# Designing a minibinder against a bacterial thiamine-phosphate synthase

How can a small protein grip a site where a strand edge lies beside a largely polar helix face? Backbone groups need hydrogen-bond partners, nonpolar side chains favor shelter from water, and amides and carboxylates are costly to bury unpaired. This is the problem posed by our target, the secondary thiamine-phosphate synthase enzyme from bacteria.

Target sequence: MTASTVDLHLFPKAGCDLIDITDQVKQAVKNNHAHQGVVHVFSPHTTTAIRINENDPGLLKDFKDNLARTIPTTADYAHNKIDPRQNARAHLASLLYGASESIPVNDGQLTLGQWQSIFFIDFDGGRSEGRHVIINIMAA

Starting binder: MKKVSKEELLKLSKTGKYFIFSQTVEDENGKKYTLWELFEKIKDENGKEVENKPIFHVVEENQ

In silico complex, binder last:
Amino acid sequence: MTASTVDLHLFPKAGCDLIDITDQVKQAVKNNHAHQGVVHVFSPHTTTAIRINENDPGLLKDFKDNLARTIPTTADYAHNKIDPRQNARAHLASLLYGASESIPVNDGQLTLGQWQSIFFIDFDGGRSEGRHVIINIMAA
Amino acid sequence: MKKVSKEELLKLSKTGKYFIFSQTVEDENGKKYTLWELFEKIKDENGKEVENKPIFHVVEENQ
Repeated sequence: MTASTVDLHLFPKAGCDLIDITDQVKQAVKNNHAHQGVVHVFSPHTTTAIRINENDPGLLKDFKDNLARTIPTTADYAHNKIDPRQNARAHLASLLYGASESIPVNDGQLTLGQWQSIFFIDFDGGRSEGRHVIINIMAA
Repeated sequence: MKKVSKEELLKLSKTGKYFIFSQTVEDENGKKYTLWELFEKIKDENGKEVENKPIFHVVEENQ
């Protein structure tokens, strides 16, 4: 079994941006000739997440609406006192949703179900330097 | 294939037609470099993505 690491570079829109990266992860698997193993998709940022769900515009809107209800914009956040970005909500969202997902690879294919897409979620988007996602391929 | 700078590669990626990978690679002496690759998303006549085509690459010496 070998390990390969690919960095995917993204430029999310301002605010909360959910980006379907499934095709890019599939391309990384193909480029590295991974046949059997696991892909670990990780976001090394404290205001982002990696999650798997359905790519349906209505569901993505429901996610954003639910985020506003569960992490209110009107609350006073202690982290905002020390962070010039004033983005405590994005940090909390990242803590709630998590930084990574693992997907099995069988016969050169990600084992995603029919309705599963891999999302990179930026809770504090619009940064000129962009974001990146680390795609770790541990396969033969 | 044209050789482009890293800045030009990053600007193209922001148009939505492309995406960028980078990977650390080593030469025969163990010296590490960063390979940057720009891919174009290829769509069929119905707008469905069918292929990712590598367009350009840049090799950058790691500090």

All structures here, and all verdicts on binding, come from computation rather than measurement. Each trial makes substitutions in the reference, the best binder so far.

At the start, the binder's first strand pairs with the target's backbone at D7 and H9. Binder F19 and F21 reach across the target's strand and helix, while the binder's helix rests against target F11.

## Trial 1

What happens with I to W at position 20 and Q to T at position 23, both in the first strand?

Result: The pair is predicted to impair binding greatly. In the reference, I20 pairs backbones with target H9 and lies against it, while Q23 touches target V6 and hydrogen-bonds to target N32. The variant has no reliable pose. A bulky indole may disturb strand pairing, though the shorter threonine could also contribute.

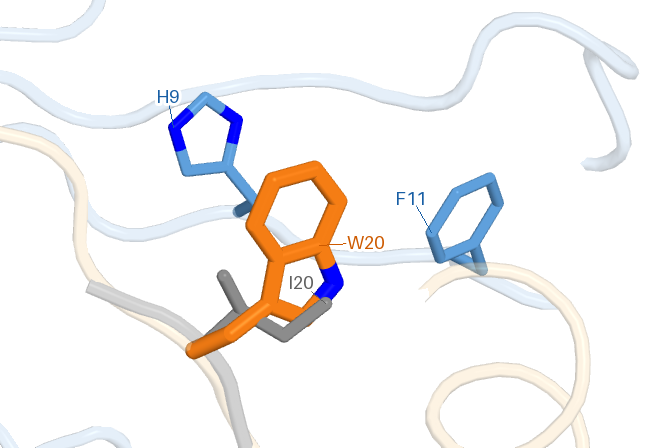
I to W at position 20 near target H9 and F11, with the old side chain gray, the new one orange and target residues blue. Only one of the repeated predictions is pictured each time, with dashes for its possible hydrogen bonds; the text follows the consensus of the predictions, so the two can differ.

## Trial 2

How does the binder respond to L to K at position 10, in its helix, and F to W at position 39, in its second strand?

Result: Binding is predicted to improve, and this becomes the reference. K10 keeps leucine's contact with target F11 and adds a hydrogen bond to the backbone of target S128. The larger W39 ring extends from target Q27 to N31, plausibly because flat amides sit well against an indole. Binder Q23 loses its bond to target N32. Either substitution could account for the gain.

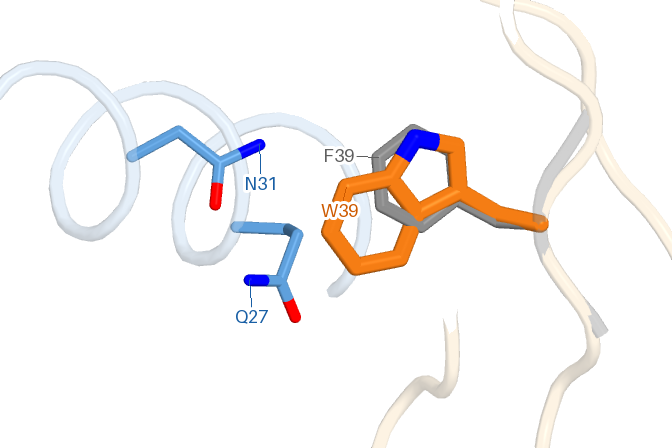
F to W at position 39, with target Q27 and N31.

## Trial 3

What about N to L at position 52 and K to I at position 53, in the third strand?

Result: These are predicted to impair binding, so the reference stays. Position 52 trades hydrogen bonds to target D23 and Q27 for packing against them, and position 53 has no lasting contact either way. Binder Q23 regains target N32, while F19 leaves target Q27. These mixed changes do not single out a cause.

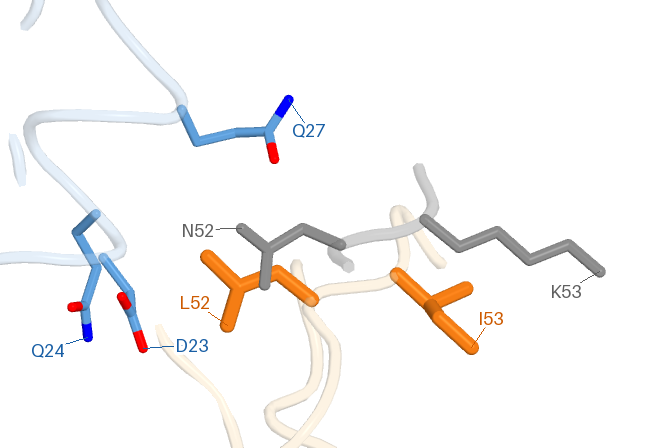
N to L at position 52 and K to I at position 53, with target D23, Q24 and Q27.

## Trial 4

Suppose K to L at position 10 comes with E to Y at position 37, in the second strand?

Result: Predicted binding is severely impaired. K10 had engaged target F11 and S128, E37 had no stable partner, and the variant cannot be placed with confidence. Since the starting binder accommodates leucine, suspicion falls on the tyrosine, although the contacts offer no mechanism.

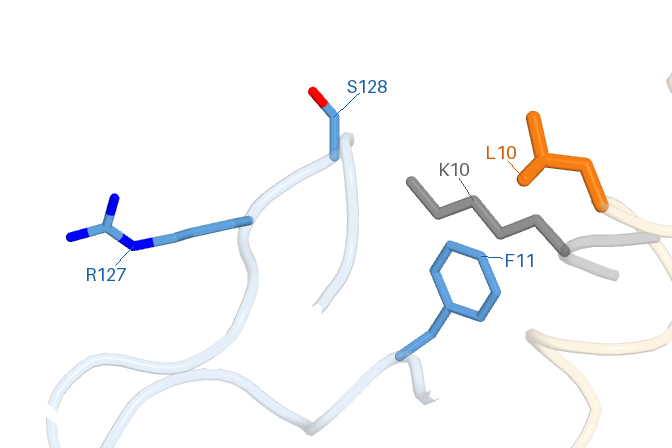
K to L at position 10, laid onto the reference's pose, with target F11, R127 and S128.

## Trial 5

What follows from E to I at position 49, in a loop, and I to V at position 55, in the third strand?

Result: The pair is predicted to improve binding and is carried forward. E49 had held a negative charge near target D23, whereas isoleucine rests against that aspartate. Relief of repulsion is a likely explanation, though it is not tested alone. Position 55 stays out of steady contact, and binder Q23 slips off target V6.

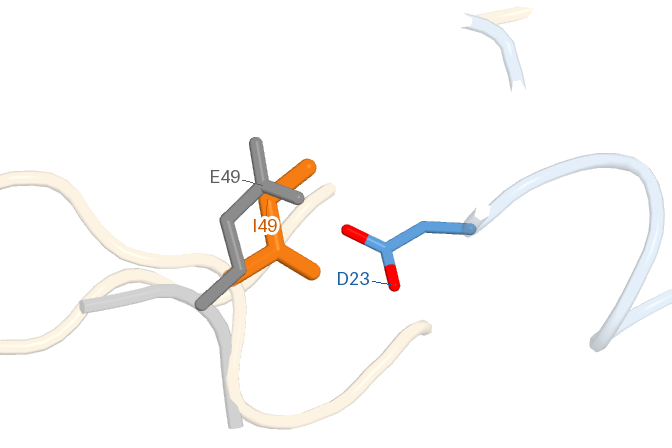
E to I at position 49, beside target D23.

## Trial 6

How do L to Q at position 9, T to R at position 34, N to L at position 52 and F to G at position 56 fare together?

Result: They are predicted to improve binding, and all enter the reference. Position 34, previously unengaged, forms a salt bridge with target D7. L52 lies against target D23 and Q27, giving up asparagine's hydrogen bond to the latter. Positions 9 and 56 have no regular target partner before or after.

Elsewhere, binder K14 and Q23 gain hydrogen bonds to target S128 and N32, while F19, S22 and I49 lose packing against target Q27, H9 and D23, respectively. Credit cannot be divided, and L52 also appeared in trial 3, so accompanying changes seem to matter.

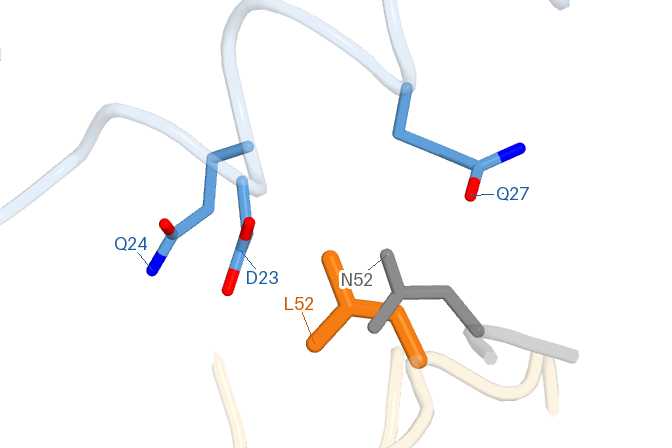
N to L at position 52, with target D23, Q24 and Q27.

## Trial 7

What would you expect from K to Y at position 14, F to V at position 21, S to R at position 22 and Q to N at position 23?

Result: Binding is predicted to be greatly impaired, and no dependable pose emerges. In the reference, F21 spans target V6, L8, Q24, Q27 and A28, a surface valine is probably too small to cover. The side-chain hydrogen bonds of K14, S22 and Q23 are also at risk.

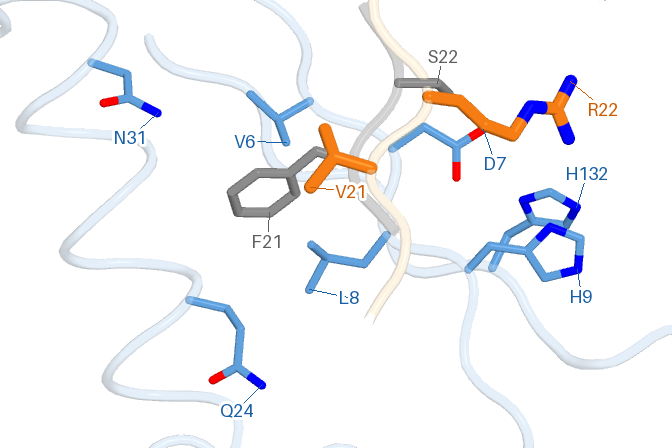
F to V at position 21 and S to R at position 22, with target residues including V6, D7, L8 and H9.

## Trial 8

Where do S to M at position 13, R to K at position 34, W to Y at position 39 and L to Y at position 52 lead?

Result: This set is predicted to impair binding sharply. M13 still touches target F11, but K34 loses the salt bridge to target D7. Y39 keeps target Q27 and now hydrogen-bonds to target N31, while Y52 bonds to target D23 and leaves Q27. Binder K14 also loses its bond to target S128. New hydrogen bonds need not bring a net gain, since their partners must first give up water.

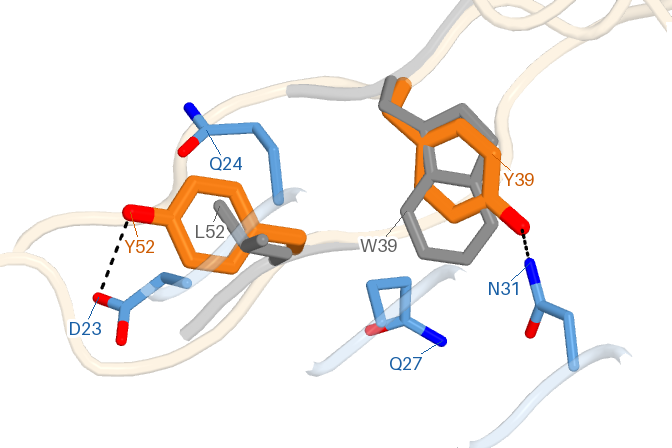
L to Y at position 52 and W to Y at position 39, with target D23, Q24, Q27 and N31.

## Trial 9

What if the first strand takes F to S at position 19 and F to Y at position 21?

Result: A large impairment of binding is predicted. S19 replaces ring packing against target L8 and Q24 with a hydrogen bond to the latter. Y21 bonds to that glutamine's backbone but loses target Q27 and A28, and K14 loses its bond to target S128. Hydroxyl groups seem poor compensation for nonpolar contact here.

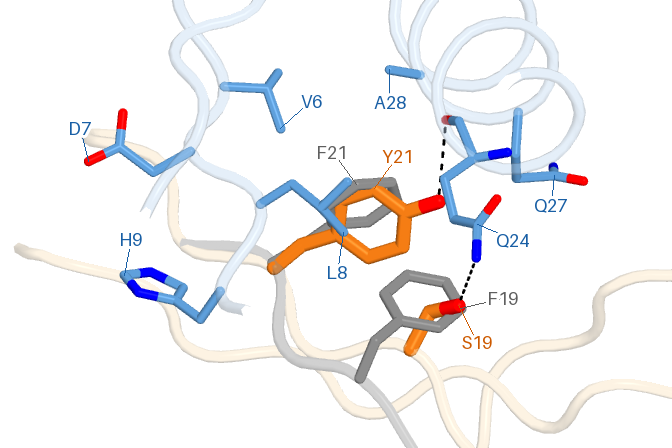
F to Y at position 21 and F to S at position 19, with target V6, L8, Q24, Q27 and A28 among those drawn.

## Trial 10

What comes of K to F at position 14, F to N at position 21, K to M at position 41 and L to K at position 52?

Result: Predicted binding is heavily impaired, with no trustworthy pose. Small, polar asparagine probably suits target V6 and L8 poorly. However, K14's bond to target S128 and L52's packing on the target helix are also at stake, whereas K41 only grazed target Q24.

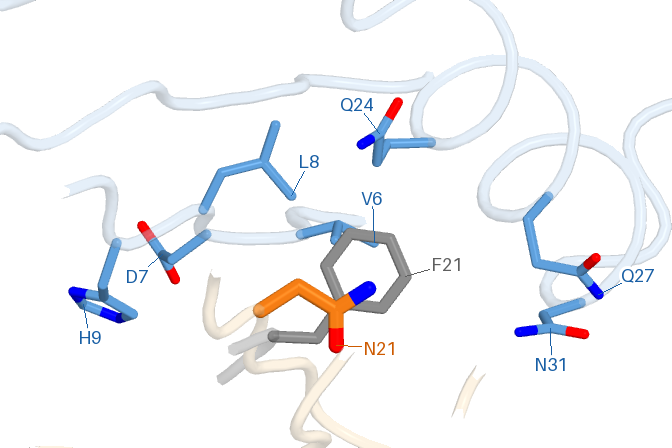
F to N at position 21, with target residues including V6, L8, Q24 and Q27.

## Trial 11

How about S to L at position 13, F to I at position 21, S to A at position 22 and R to I at position 34?

Result: The combination is predicted to impair binding greatly, and its placement is uncertain. I21 remains nonpolar but lacks the ring's reach. A22 cannot make serine's side-chain bond to target H9, I34 cannot ion-pair with target D7, and L13 adds bulk where serine met target F11. Any of these might contribute.

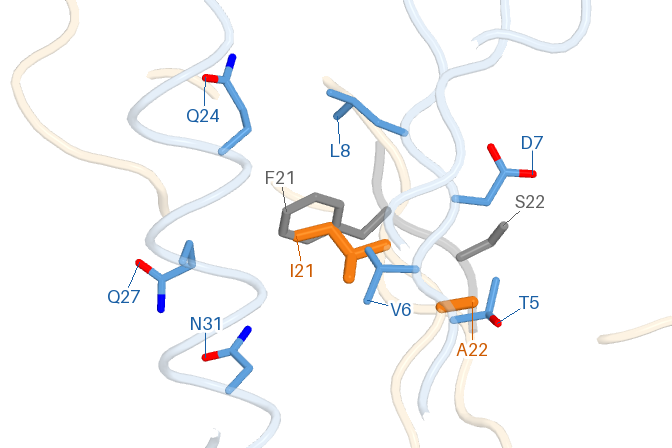
F to I at position 21 and S to A at position 22, with target residues including V6, D7, L8 and Q24.

## Trial 12

What is the effect of K to Y at position 14, F to L at position 21, S to R at position 22 and I to R at position 49?

Result: Modelled binding is severely impaired, without a credible pose. I49 only brushed target D23, so the other positions, which held the target's strand, helix and F11, are likelier causes. Leucine may not replace the F21 ring, but Y14 and R22 recur from trial 7 and cloud that inference.

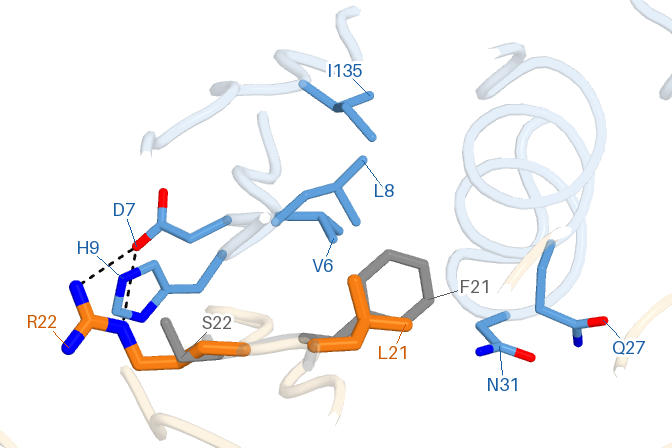
F to L at position 21 and S to R at position 22, with target residues including V6, L8, H9 and I135.

## Trial 13

What do K to L at position 10, Q to M at position 23, W to N at position 39 and K to H at position 41 do?

Result: They are predicted to impair binding. L10 retains target F11, and H41 gains a hydrogen bond to target Q24. But M23 forfeits the bond to target N32 and merely skims target T5, while N39 loses tryptophan's hold on target Q27 and N31. These losses along the helix plausibly outweigh the gain.

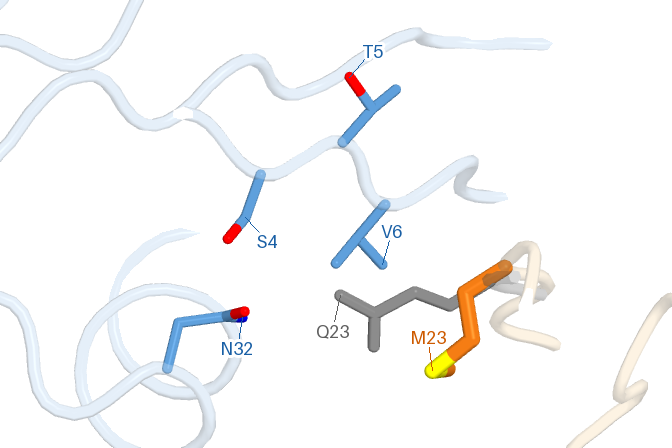
Q to M at position 23, with target S4, T5, V6 and N32.

## Trial 14

What happens with K to L at position 43, in the second strand, and Q to N at position 63, the chain's end?

Result: Predicted binding is essentially unchanged, and the reference stands. Neither position engages the target steadily, before or after.

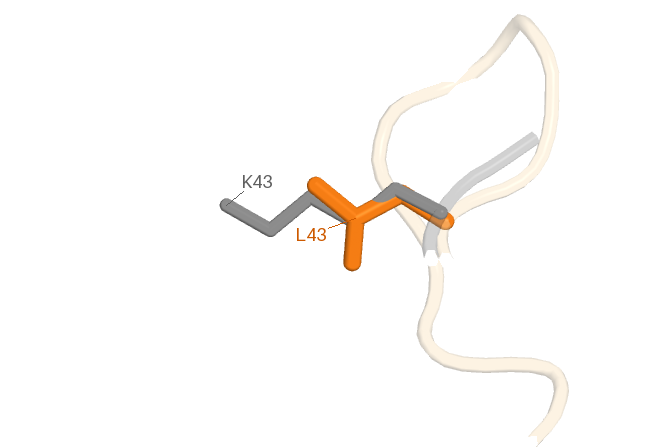
K to L at position 43, with no target residue close enough to draw.

## Trial 15

How do K to E at position 11, in the helix, and H to W at position 57, in the third strand, fare?

Result: Binding is predicted to stay about level. The reversed charge and larger ring, like the residues they replace, find no lasting target partner.

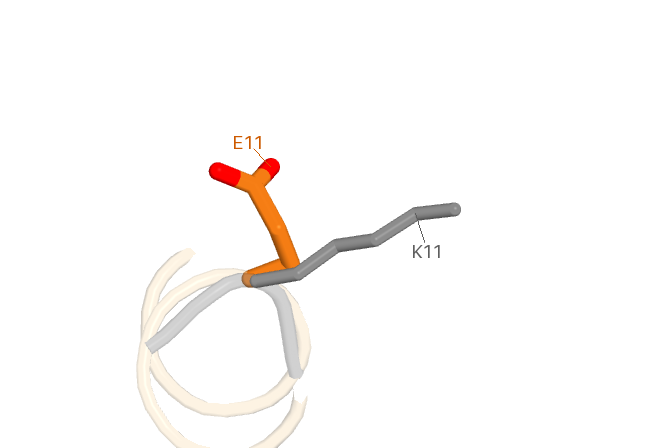
K to E at position 11, with no target residue in drawing range.

## Trial 16

What about S to A at position 13, R to T at position 34, W to Y at position 39 and K to L at position 43?

Result: The set is predicted to roughly preserve binding and is not adopted. A13 keeps target F11, Y39 lies against target Q27 and bonds to N31, and position 43 remains unengaged. T34 loses the salt bridge to target D7, which therefore looks dispensable here. By inference, trial 8's decline points more toward M13, Y52 or that particular combination.

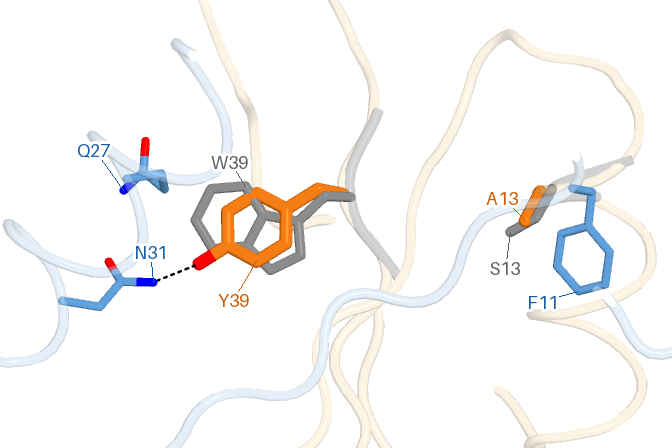
W to Y at position 39 and S to A at position 13, with target F11, Q27 and N31.

## Trial 17

Suppose E to K at position 8, in the helix, accompanies K to L at position 43?

Result: No appreciable change in binding is predicted. Old and new side chains alike lack steady target contact.

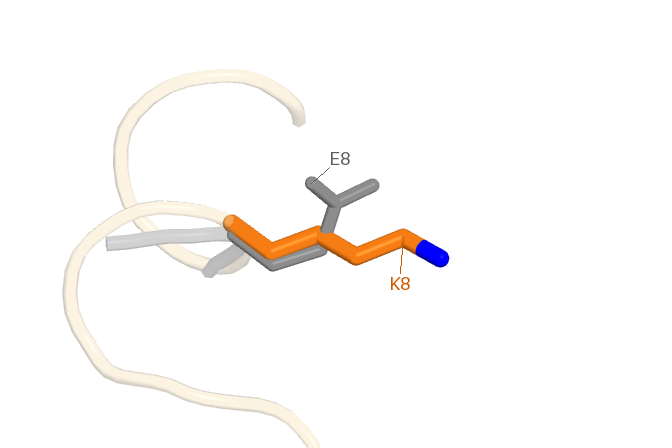
E to K at position 8, with no target residue near enough to show.

## Trial 18

What follows from S to A at position 13 and V to F at position 58, in the third strand?

Result: Computed binding holds about steady. Alanine touches target F11 as serine does, suggesting that the hydroxyl is unnecessary. Position 58 gains no stable contact.

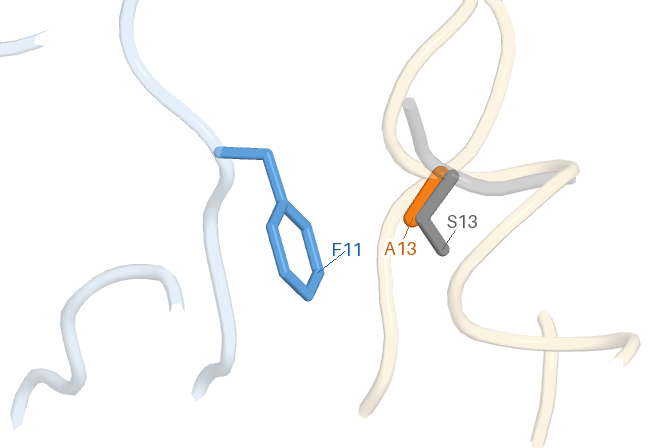
S to A at position 13, beside target F11.

## Trial 19

And E to K at position 8 with H to W at position 57?

Result: Binding is predicted to remain much the same, and neither substitution is kept. Both positions again lack persistent target contacts.

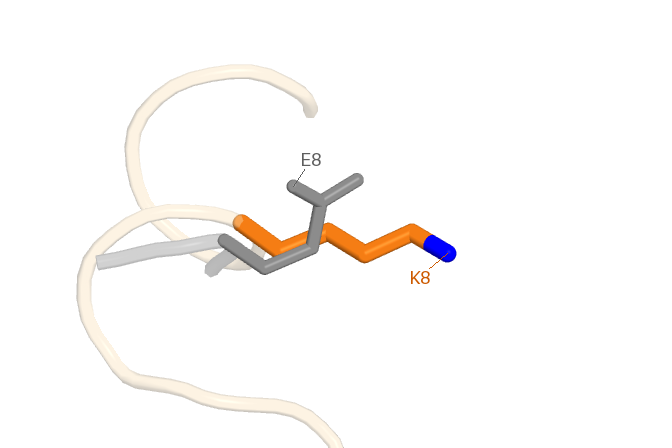
E to K at position 8, with no target residue close enough to appear.

## What this target wants

The best design is the reference from trial 6, which also carries the substitutions of trials 2 and 5. It is predicted to bind far better than the start, with a confidently modelled interface.

Final binder: MKKVSKEEQKKLSKTGKYFIFSQTVEDENGKKYRLWELWEKIKDENGKIVELKPVGHVVEENQ

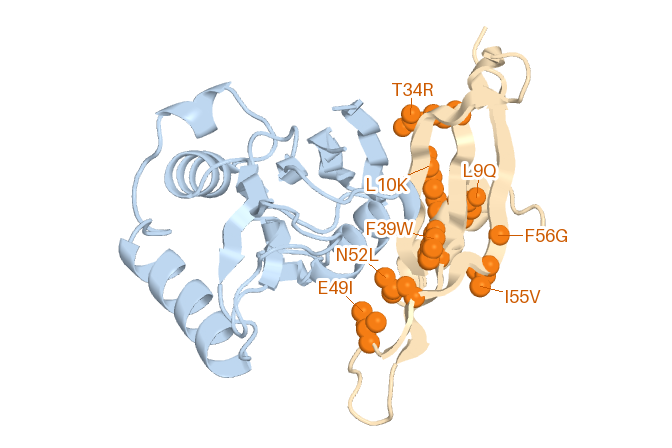
The final complex, with the target pale blue, the binder pale orange and side chains that differ from the start as orange spheres.

The predictions favor a binder strand whose I20 and S22 pair with the target backbone at H9 and D7, with binder W36 against that histidine. They favor phenylalanines at 19 and 21 to bridge the target's strand and helix. Every variant replacing F21 fares far worse, though none changes it alone.

Along the target helix, the favored design offers an aromatic ring at 39, a hydrogen-bonding glutamine at 23, leucine at 52 and no negative charge at 49. Around target F11, it places lysines at 10 and 14 and a small residue at 13. The salt bridge from binder R34 appears optional.

The predictions argue against crowding the paired strand or trading broad ring contacts for small polar groups, and they show little reward for changing only positions outside the interface.